Shaping a nanobody against dCTP deaminase

The target is dCTP deaminase, an enzyme of nucleotide metabolism from Pseudomonadota, and the binder is a 126-residue nanobody.

Target sequence: MFLSDIKIRDLLEKGDLFITPKPAEKDIRPNAIRVHLCHTLIKYDDQTVDPGKDIEIKHSTIDLTRQPYTLKPGEFILGSTIESIKTPRNLCGFLDGRSTLARLGLNIHITAAVTDGLYEDARTITLEIQNAGNMHLVLSHKMAIGSLLFAELDQPVGQSTHGRYKGQKGATVANLKDQLT

Starting nanobody: EVQLVESGGGLVQAGDSLRLSCTASGRTISNKPVAWFRQAPGKEREFVSVIRPSSGTTDYADSVRGRFSISADSAKNTVYLQMNSLKPEDTAVYYCAVQILRLTASGGRLEMQFHWGQGTQVTVSS

Co-folded model of the target and the binder:
Amino acid sequence: MFLSDIKIRDLLEKGDLFITPKPAEKDIRPNAIRVHLCHTLIKYDDQTVDPGKDIEIKHSTIDLTRQPYTLKPGEFILGSTIESIKTPRNLCGFLDGRSTLARLGLNIHITAAVTDGLYEDARTITLEIQNAGNMHLVLSHKMAIGSLLFAELDQPVGQSTHGRYKGQKGATVANLKDQLT
Amino acid sequence: EVQLVESGGGLVQAGDSLRLSCTASGRTISNKPVAWFRQAPGKEREFVSVIRPSSGTTDYADSVRGRFSISADSAKNTVYLQMNSLKPEDTAVYYCAVQILRLTASGGRLEMQFHWGQGTQVTVSS
């Protein structure tokens, strides 16, 4: 069952659903939490990639702190939510776009709408941002970029997962700082 | 593969200044954030400063704010840490770092990993 705003508020108050920063009232929608674009984008370099081989993915980092980024038709870029979310073991999260942005051609997930990594630690959600339209679209820090819905699982997840540590997570040096402090 | 080489460390007296350099080879670092960390003997590695290339935005740990200044020279593929009014508490090995994004075929995973320099020793005597 998808959760309504009443259940979402209850879980937030109890601490069973943890979201930081705490959602503003306007961002608690009837069946979702509004999520916002973080200041960091990752743009891949032009590169040939065989997914069956170990390779470094060359990229540059874009910082939205002082100026927005214009996303060209057909352009793909990675972003992240400002919100870090931790769900209890009986919930699954679903990332949905905003209808207005979608009708302008902005996609925020390709195939990664379902969350599966939020049980151990609070994490931001990676956004797979694509301009599928023919207009140039402006991305700004803190813009409302999507919605996160929650569904109850038929049973709590059985497998205990702890973060596999292989280095730092996230898209920016800001995440590097946060991971170490 | 990227290599980061720190330089400019040494033995100085309290109140002195030093400028550390981090020069990259094998890859441009001016298009991604570059950070300085330090590790004192017996302590955990701690954040010192970061510079973000597209905005020029910088940030500092509270313990160094106002004394340290980070800057970049993209033509030289180099990031600098100007350390003024040094204190004995600033004694540490200083490391520069960038994140590298790697795809691992065996796990089908796309991961950000720290890439560290070898470090440069800074010793501040009282």

Numbering runs sequentially along each chain, without an antibody scheme. The site spans the target's Asp50–Lys58 loop, neighbouring strands, and a C-terminal stretch around Leu176. Initially, the binder's CDR3 lies along that loop, while CDR1 and CDR2 meet the strand that follows. Every structure and outcome here is computed, and none has been measured.

Trial 1. Benchmarked against the starting design, the T57S, L103Y, T104N variant ranks higher for predicted binding. Binder Ser57 hydrogen-bonds to target Asp63, which threonine only grazed. Binder Tyr103 keeps leucine's packing on target Pro51, Ile55 and Ile57 and adds a hydrogen bond to the Pro51 backbone, while binder Asn104 stays peripheral. Either new bond could help, and all three mutations carry forward.

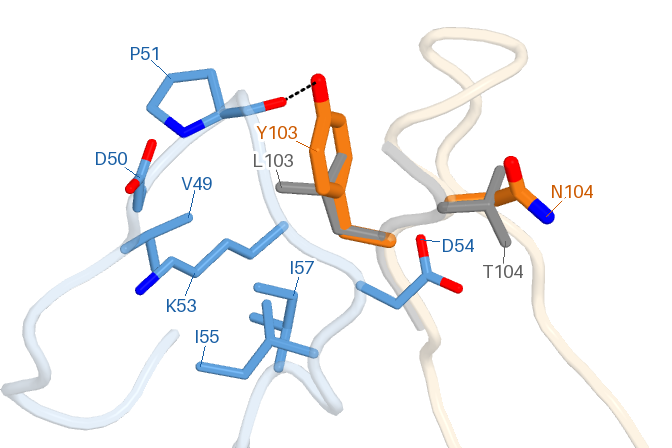
L103Y and T104N near target Pro51, Asp54, Ile55 and Ile57, with old side chains gray, new ones orange and target residues blue. The close-ups each come from a single predicted structure, whose polar contacts are dashed; some don't hold up in repeat predictions, and the text doesn't count them.

Trial 2. Modelling N31Y, L101I and R102L gives greatly impaired binding. Binder Ile101 extends its packing to target Ile42 and His59, and binder Leu102 rests on target Glu56. However, the pose shifts, and binder positions 31 and 32 lose their hydrogen bonds to the target's His59 backbone, which may outweigh the added packing.

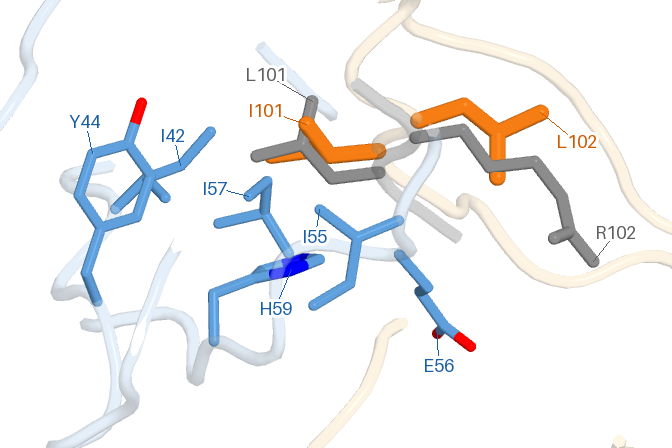
L101I and R102L near target Ile42, Glu56, Ile57 and His59.

Trial 3. L101T probably impairs binding severely, according to the prediction. Binder Leu101 packs on target Ile57 and pairs with its backbone, but threonine yields no reliable pose. This lone mutation suggests that a short, polar side chain cannot replace leucine on this hydrophobic patch.

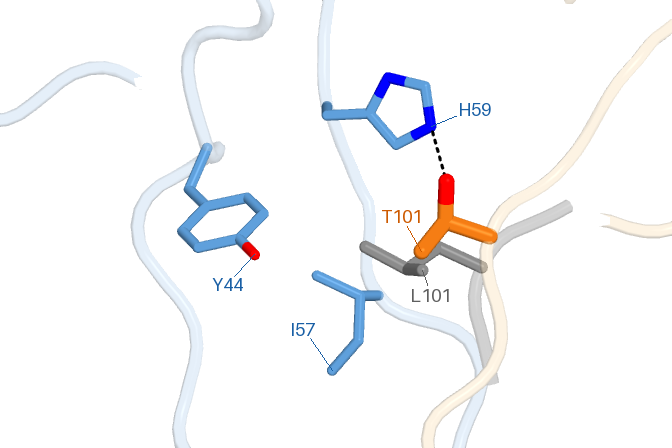
L101T near target Tyr44, Ile57 and His59.

Trial 4. For the A35R, D59Y variant, predicted affinity is lower than the current lead's. Binder Arg35 and Tyr59 merely brush target Gln179 and Leu180, respectively. The pose moves, and binder Phe37 leaves target Leu176, so the added bulk may disturb existing packing while offering little in return.

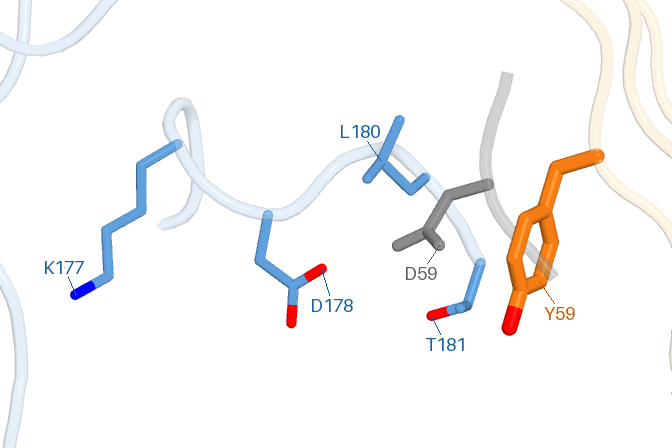
D59Y near target Lys177, Asp178 and Leu180.

Trial 5. As I read the prediction, S55H with F114E is a large loss for binding. No dependable pose emerges. In the current lead, binder Ser55 hydrogen-bonds to target Asp63 and binder Phe114 packs on target Leu176. Crowding the polar contact or placing a charge against leucine could each be responsible.

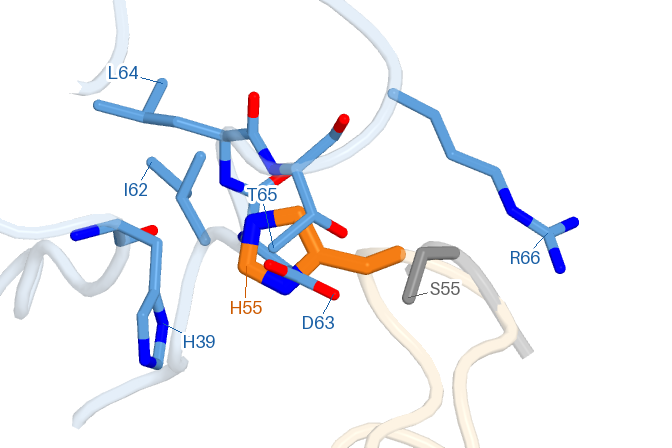
S55H, laid onto the earlier design's pose, near target Asp63, Thr65 and Arg66.

Trial 6. Carrying R52Y and Y103Q, the binder is expected to attach less firmly. Binder Tyr52 gains a hydrogen bond to target His39 and packs on target Thr61 and Asp63. Binder Gln103 keeps the bond to target Pro51 but stops packing on target Ile55, hinting that hydrogen bonding alone cannot replace the ring.

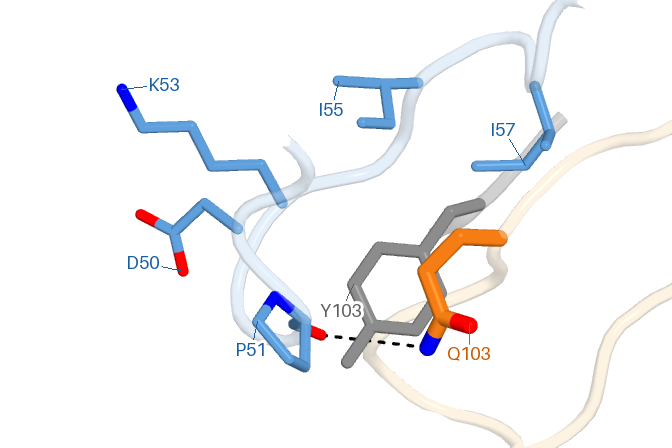
Y103Q near target Pro51, Ile55 and Ile57.

Trial 7. Against the current lead, the L101Y, Y103H variant ranks far lower for predicted binding. Binder Tyr101 trades packing on target Ile57 for target Ile42 and His59. Binder His103 loses the hydrogen bond to target Pro51 and the packing on target Ile55. Both backbone pairings survive, suggesting that side-chain fit matters too.

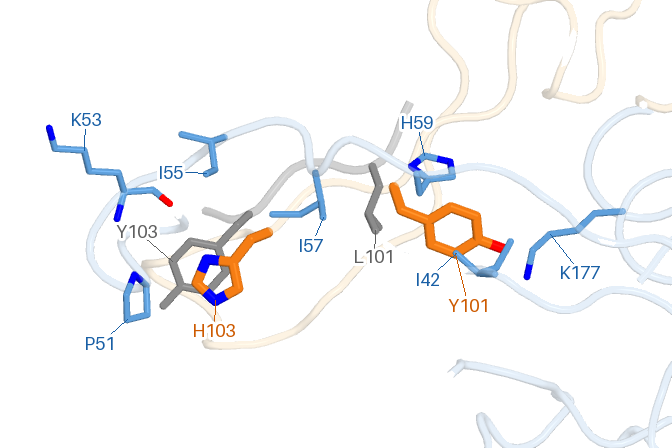
L101Y and Y103H near target Ile42, Pro51, Ile55, Ile57 and His59.

Trial 8. The model's verdict on G56T with L101G is sharply impaired binding, and the complex cannot be placed with confidence. Binder Gly56 only skimmed target Arg66, whereas Leu101 packed on target Ile57. Removing leucine's side chain is a plausible cause, though G56T may contribute.

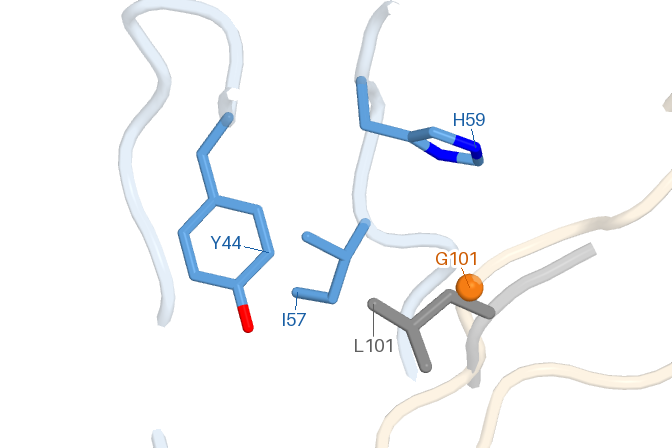
L101G near target Tyr44, Ile57 and His59.

Trial 9. D59G with Y103R probably does great harm to binding, leaving no trustworthy predicted pose. Binder Asp59 had only slight contact with target Lys177. At binder position 103, a flexible, charged arginine may poorly suit target Pro51, Ile55 and Ile57, although the mutations are not tested separately.

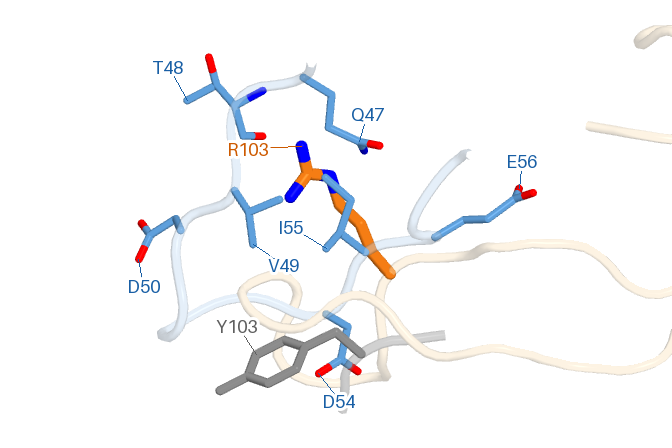
Y103R, laid onto the earlier design's pose, near target Asp50, Asp54 and Ile55.

Trial 10. For variant S55R, Y103T, M112V, computed affinity is far below the current lead's, and the pose is unresolved. Binder Ser55 bonded to target Asp63, Tyr103 covered the target loop, and Met112 packed on target Ile42 and His59. Threonine and valine may be too short, or arginine too bulky.

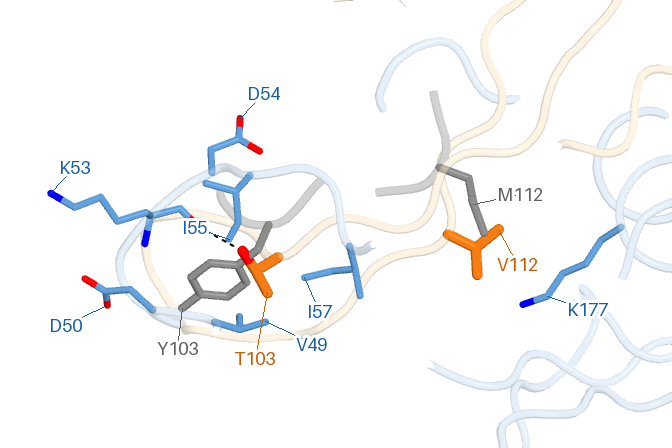
Y103T and M112V near target Asp50, Ile55 and Ile57.

Trial 11. I read R52L as a predicted gain for binding. Binder Arg52 only skirted target His39, Asp63 and Asp178, whereas leucine packs on target Thr61. The pose adjusts, and binder Asn31 gains a hydrogen bond to target Ser60. A compact nonpolar side chain seems to fit better than a long, loosely engaged charge. R52L joins the current lead.

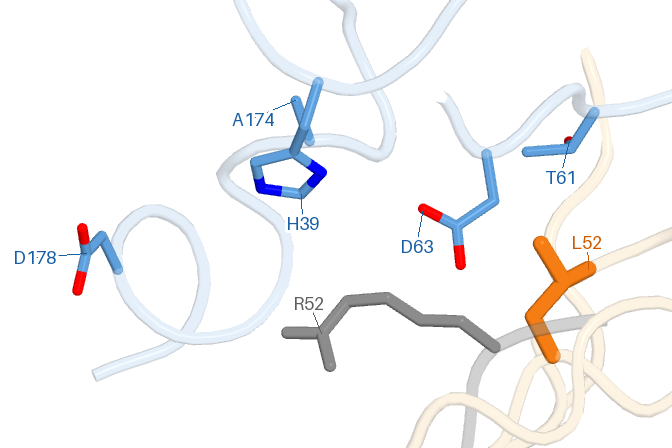
R52L near target His39, Thr61, Asp63 and Asp178.

Trial 12. With L52G, G56D and R102F, the binder is predicted to hold less firmly. Binder Gly52 gives up the packing on target Thr61, Asp56 loses glycine's backbone bond to target Arg66, and binder Ser55 leaves target Asp63. Binder Phe102 now packs on target Asp54 and Ile55, apparently without offsetting the CDR2 losses.

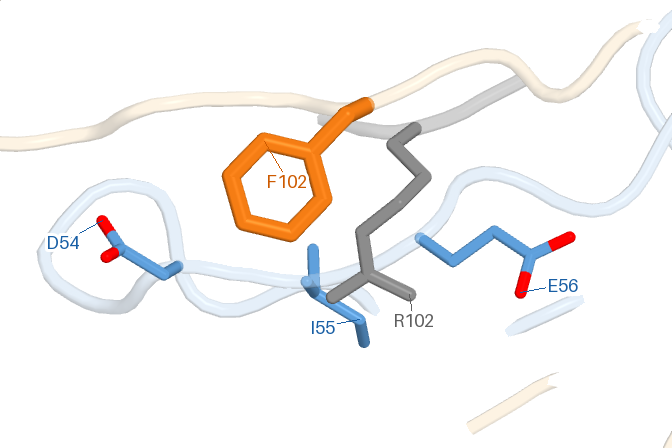
R102F near target Asp54, Ile55 and Glu56.

Trial 13. Beside the current lead, the N31H, L110I variant ranks about equally for predicted binding. Binder His31 loses asparagine's hydrogen bond to target Ser60 but keeps the packing there and the backbone pairing with target Thr61. Binder position 110 makes only glancing contacts either way. The Ser60 bond may be dispensable, and neither mutation is kept.

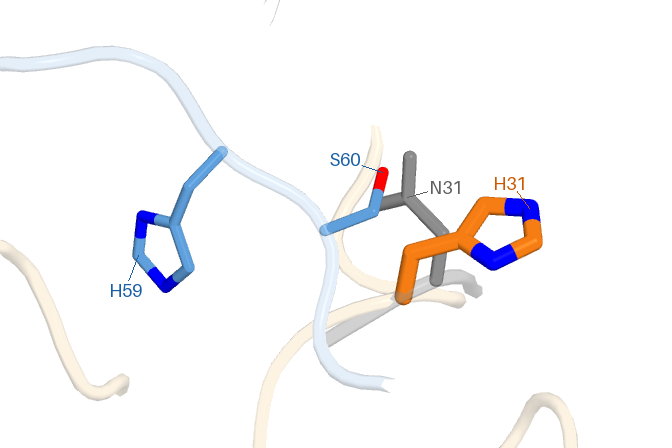
N31H near target His59 and Ser60.

Trial 14. Modelling P33V with R109Q indicates improved binding. Binder Val33 packs on target Thr61, as proline did. Binder Gln109 lightly touches target Gly163 and Arg164, where arginine had no stable contact. These contacts do not explain the gain, though removing a positive charge near target Arg164 and Lys166 might help. Both mutations carry forward.

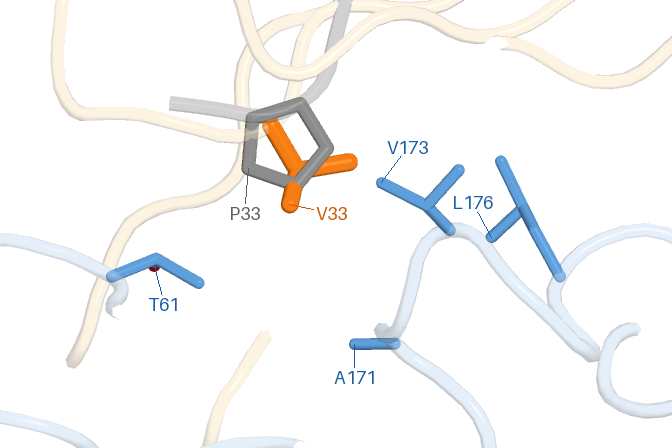
P33V near target Thr61, Val173 and Leu176.

Trial 15. E111R probably makes no difference to binding in the model. Binder Glu111 grazes target Lys166, and arginine instead grazes target Gln168. Tolerance of a charge reversal suggests that this position contributes little, and the current lead stands.

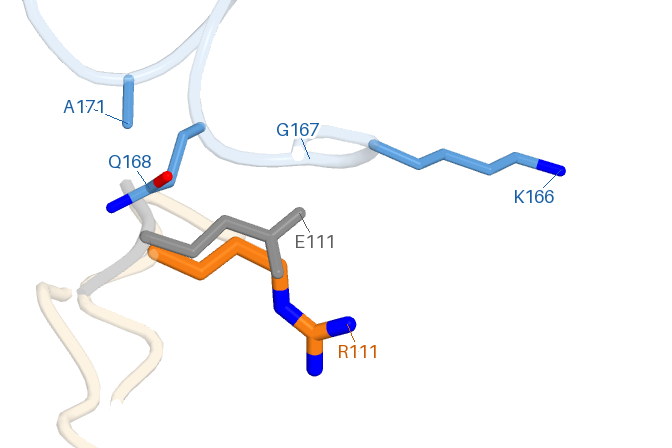
E111R near target Lys166 and Gln168.

Trial 16. For variant V50I, T58L, R102K, predicted affinity is similar to the current lead's. As the pose shifts, binder Ile50 packs on target Leu180 in place of Val173 and Leu176, perhaps an even exchange. Binder Leu58 makes no lasting contact, and Lys102 packs on target Glu56 as arginine did. None is retained.

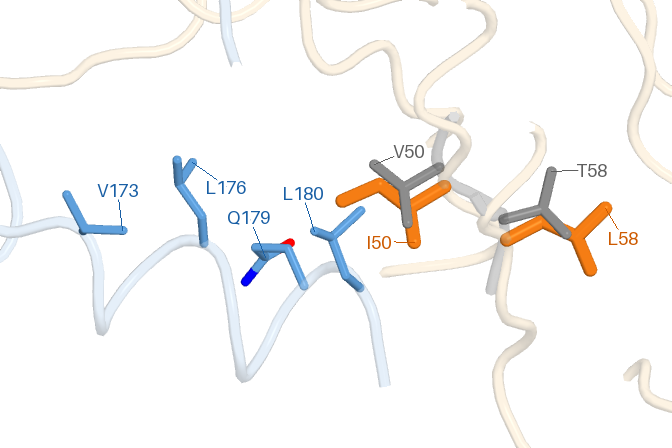
V50I and T58L near target Val173, Leu176 and Leu180.

Trial 17. To my eye, I51L, Y103M and G108H together are a large predicted loss for binding. Binder Met103 preserves tyrosine's packing but lacks its hydrogen bond to target Pro51. Binder Leu51 and His108 make no consistent contact, while binder Gly56 and Ser57 lose their bonds to target Arg66. Either set of changes could account for the drop.

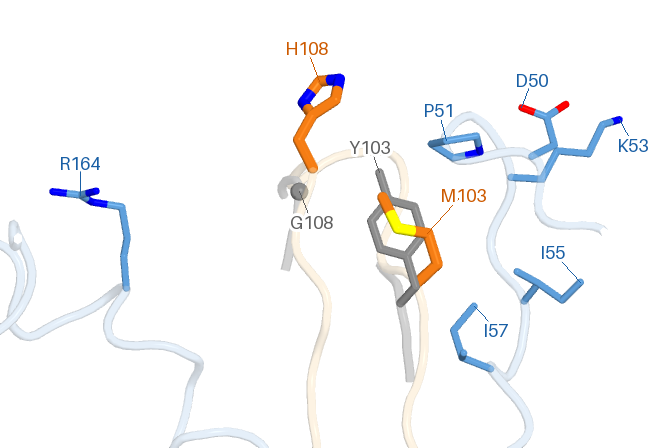
Y103M and G108H near target Pro51, Ile55, Ile57 and Arg164.

Trial 18. Carrying I100E, L101V and E111H, the binder is expected to grip less firmly. Binder Glu100 puts a negative charge beside target Glu56, where isoleucine packed. Binder Val101 keeps target Ile57 but loses Tyr44, and binder His111 stays marginal. Repulsion and reduced reach are both plausible causes.

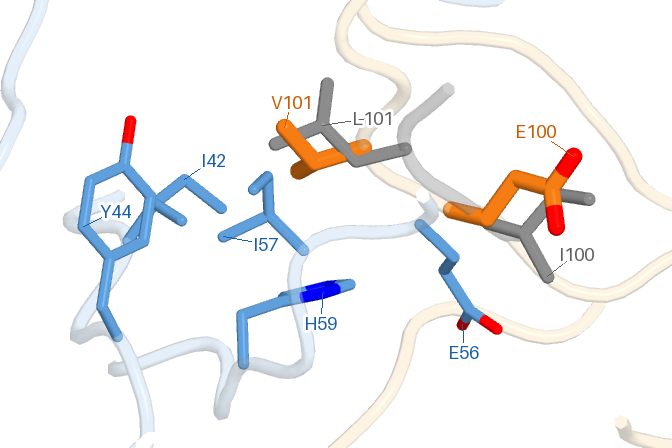
I100E and L101V near target Tyr44, Glu56 and Ile57.

The best design comes from trial 14 and carries P33V, R52L, T57S, L103Y, T104N and R109Q. Its predicted binding is far better than the starting design's, and its interface is modelled with confidence.

Final nanobody: EVQLVESGGGLVQAGDSLRLSCTASGRTISNKVVAWFRQAPGKEREFVSVILPSSGSTDYADSVRGRFSISADSAKNTVYLQMNSLKPEDTAVYYCAVQILRYNASGGQLEMQFHWGQGTQVTVSS

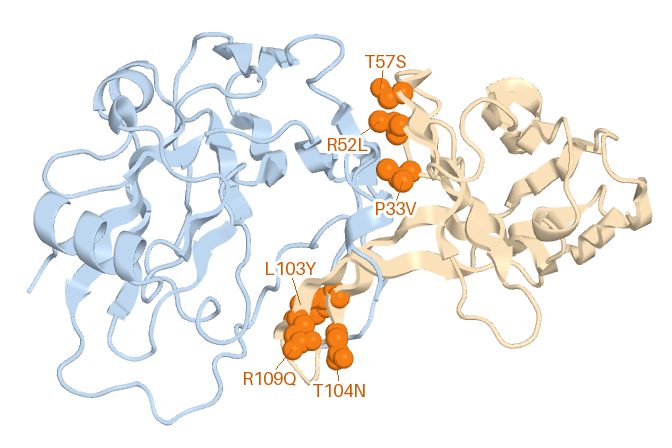
The whole final complex, with the target pale blue, the binder pale orange and side chains that differ from the start shown as orange spheres.

The predictions favor a CDR3 that pairs backbone to backbone with target Ile55 and Ile57 and covers the surrounding hydrophobic surface. Binder position 101 does best with leucine, against target Tyr44 and Ile57. Position 103 does best with tyrosine, which combines packing with a hydrogen bond to the target's Pro51 backbone. Every variant replacing Leu101 or Tyr103 fares worse, although only L101T is tested alone.

Along the target strand, the predictions favor leucine at binder position 52 against target Thr61, and small residues at binder positions 55 to 57, where Ser-Gly-Ser bonds to target Asp63 and Arg66. Nonpolar side chains complete the interface, with binder Met112 on target Ile42 and His59, and binder Phe37, Phe47, Val50 and Phe114 around target Leu176 and Leu180. Binder position 111 appears permissive.

On the more tentative evidence of combined mutations, the predictions favor avoiding bulk at binder positions 55 and 56, negative charge beside target Glu56 or Leu176, and positive charge near target Arg164.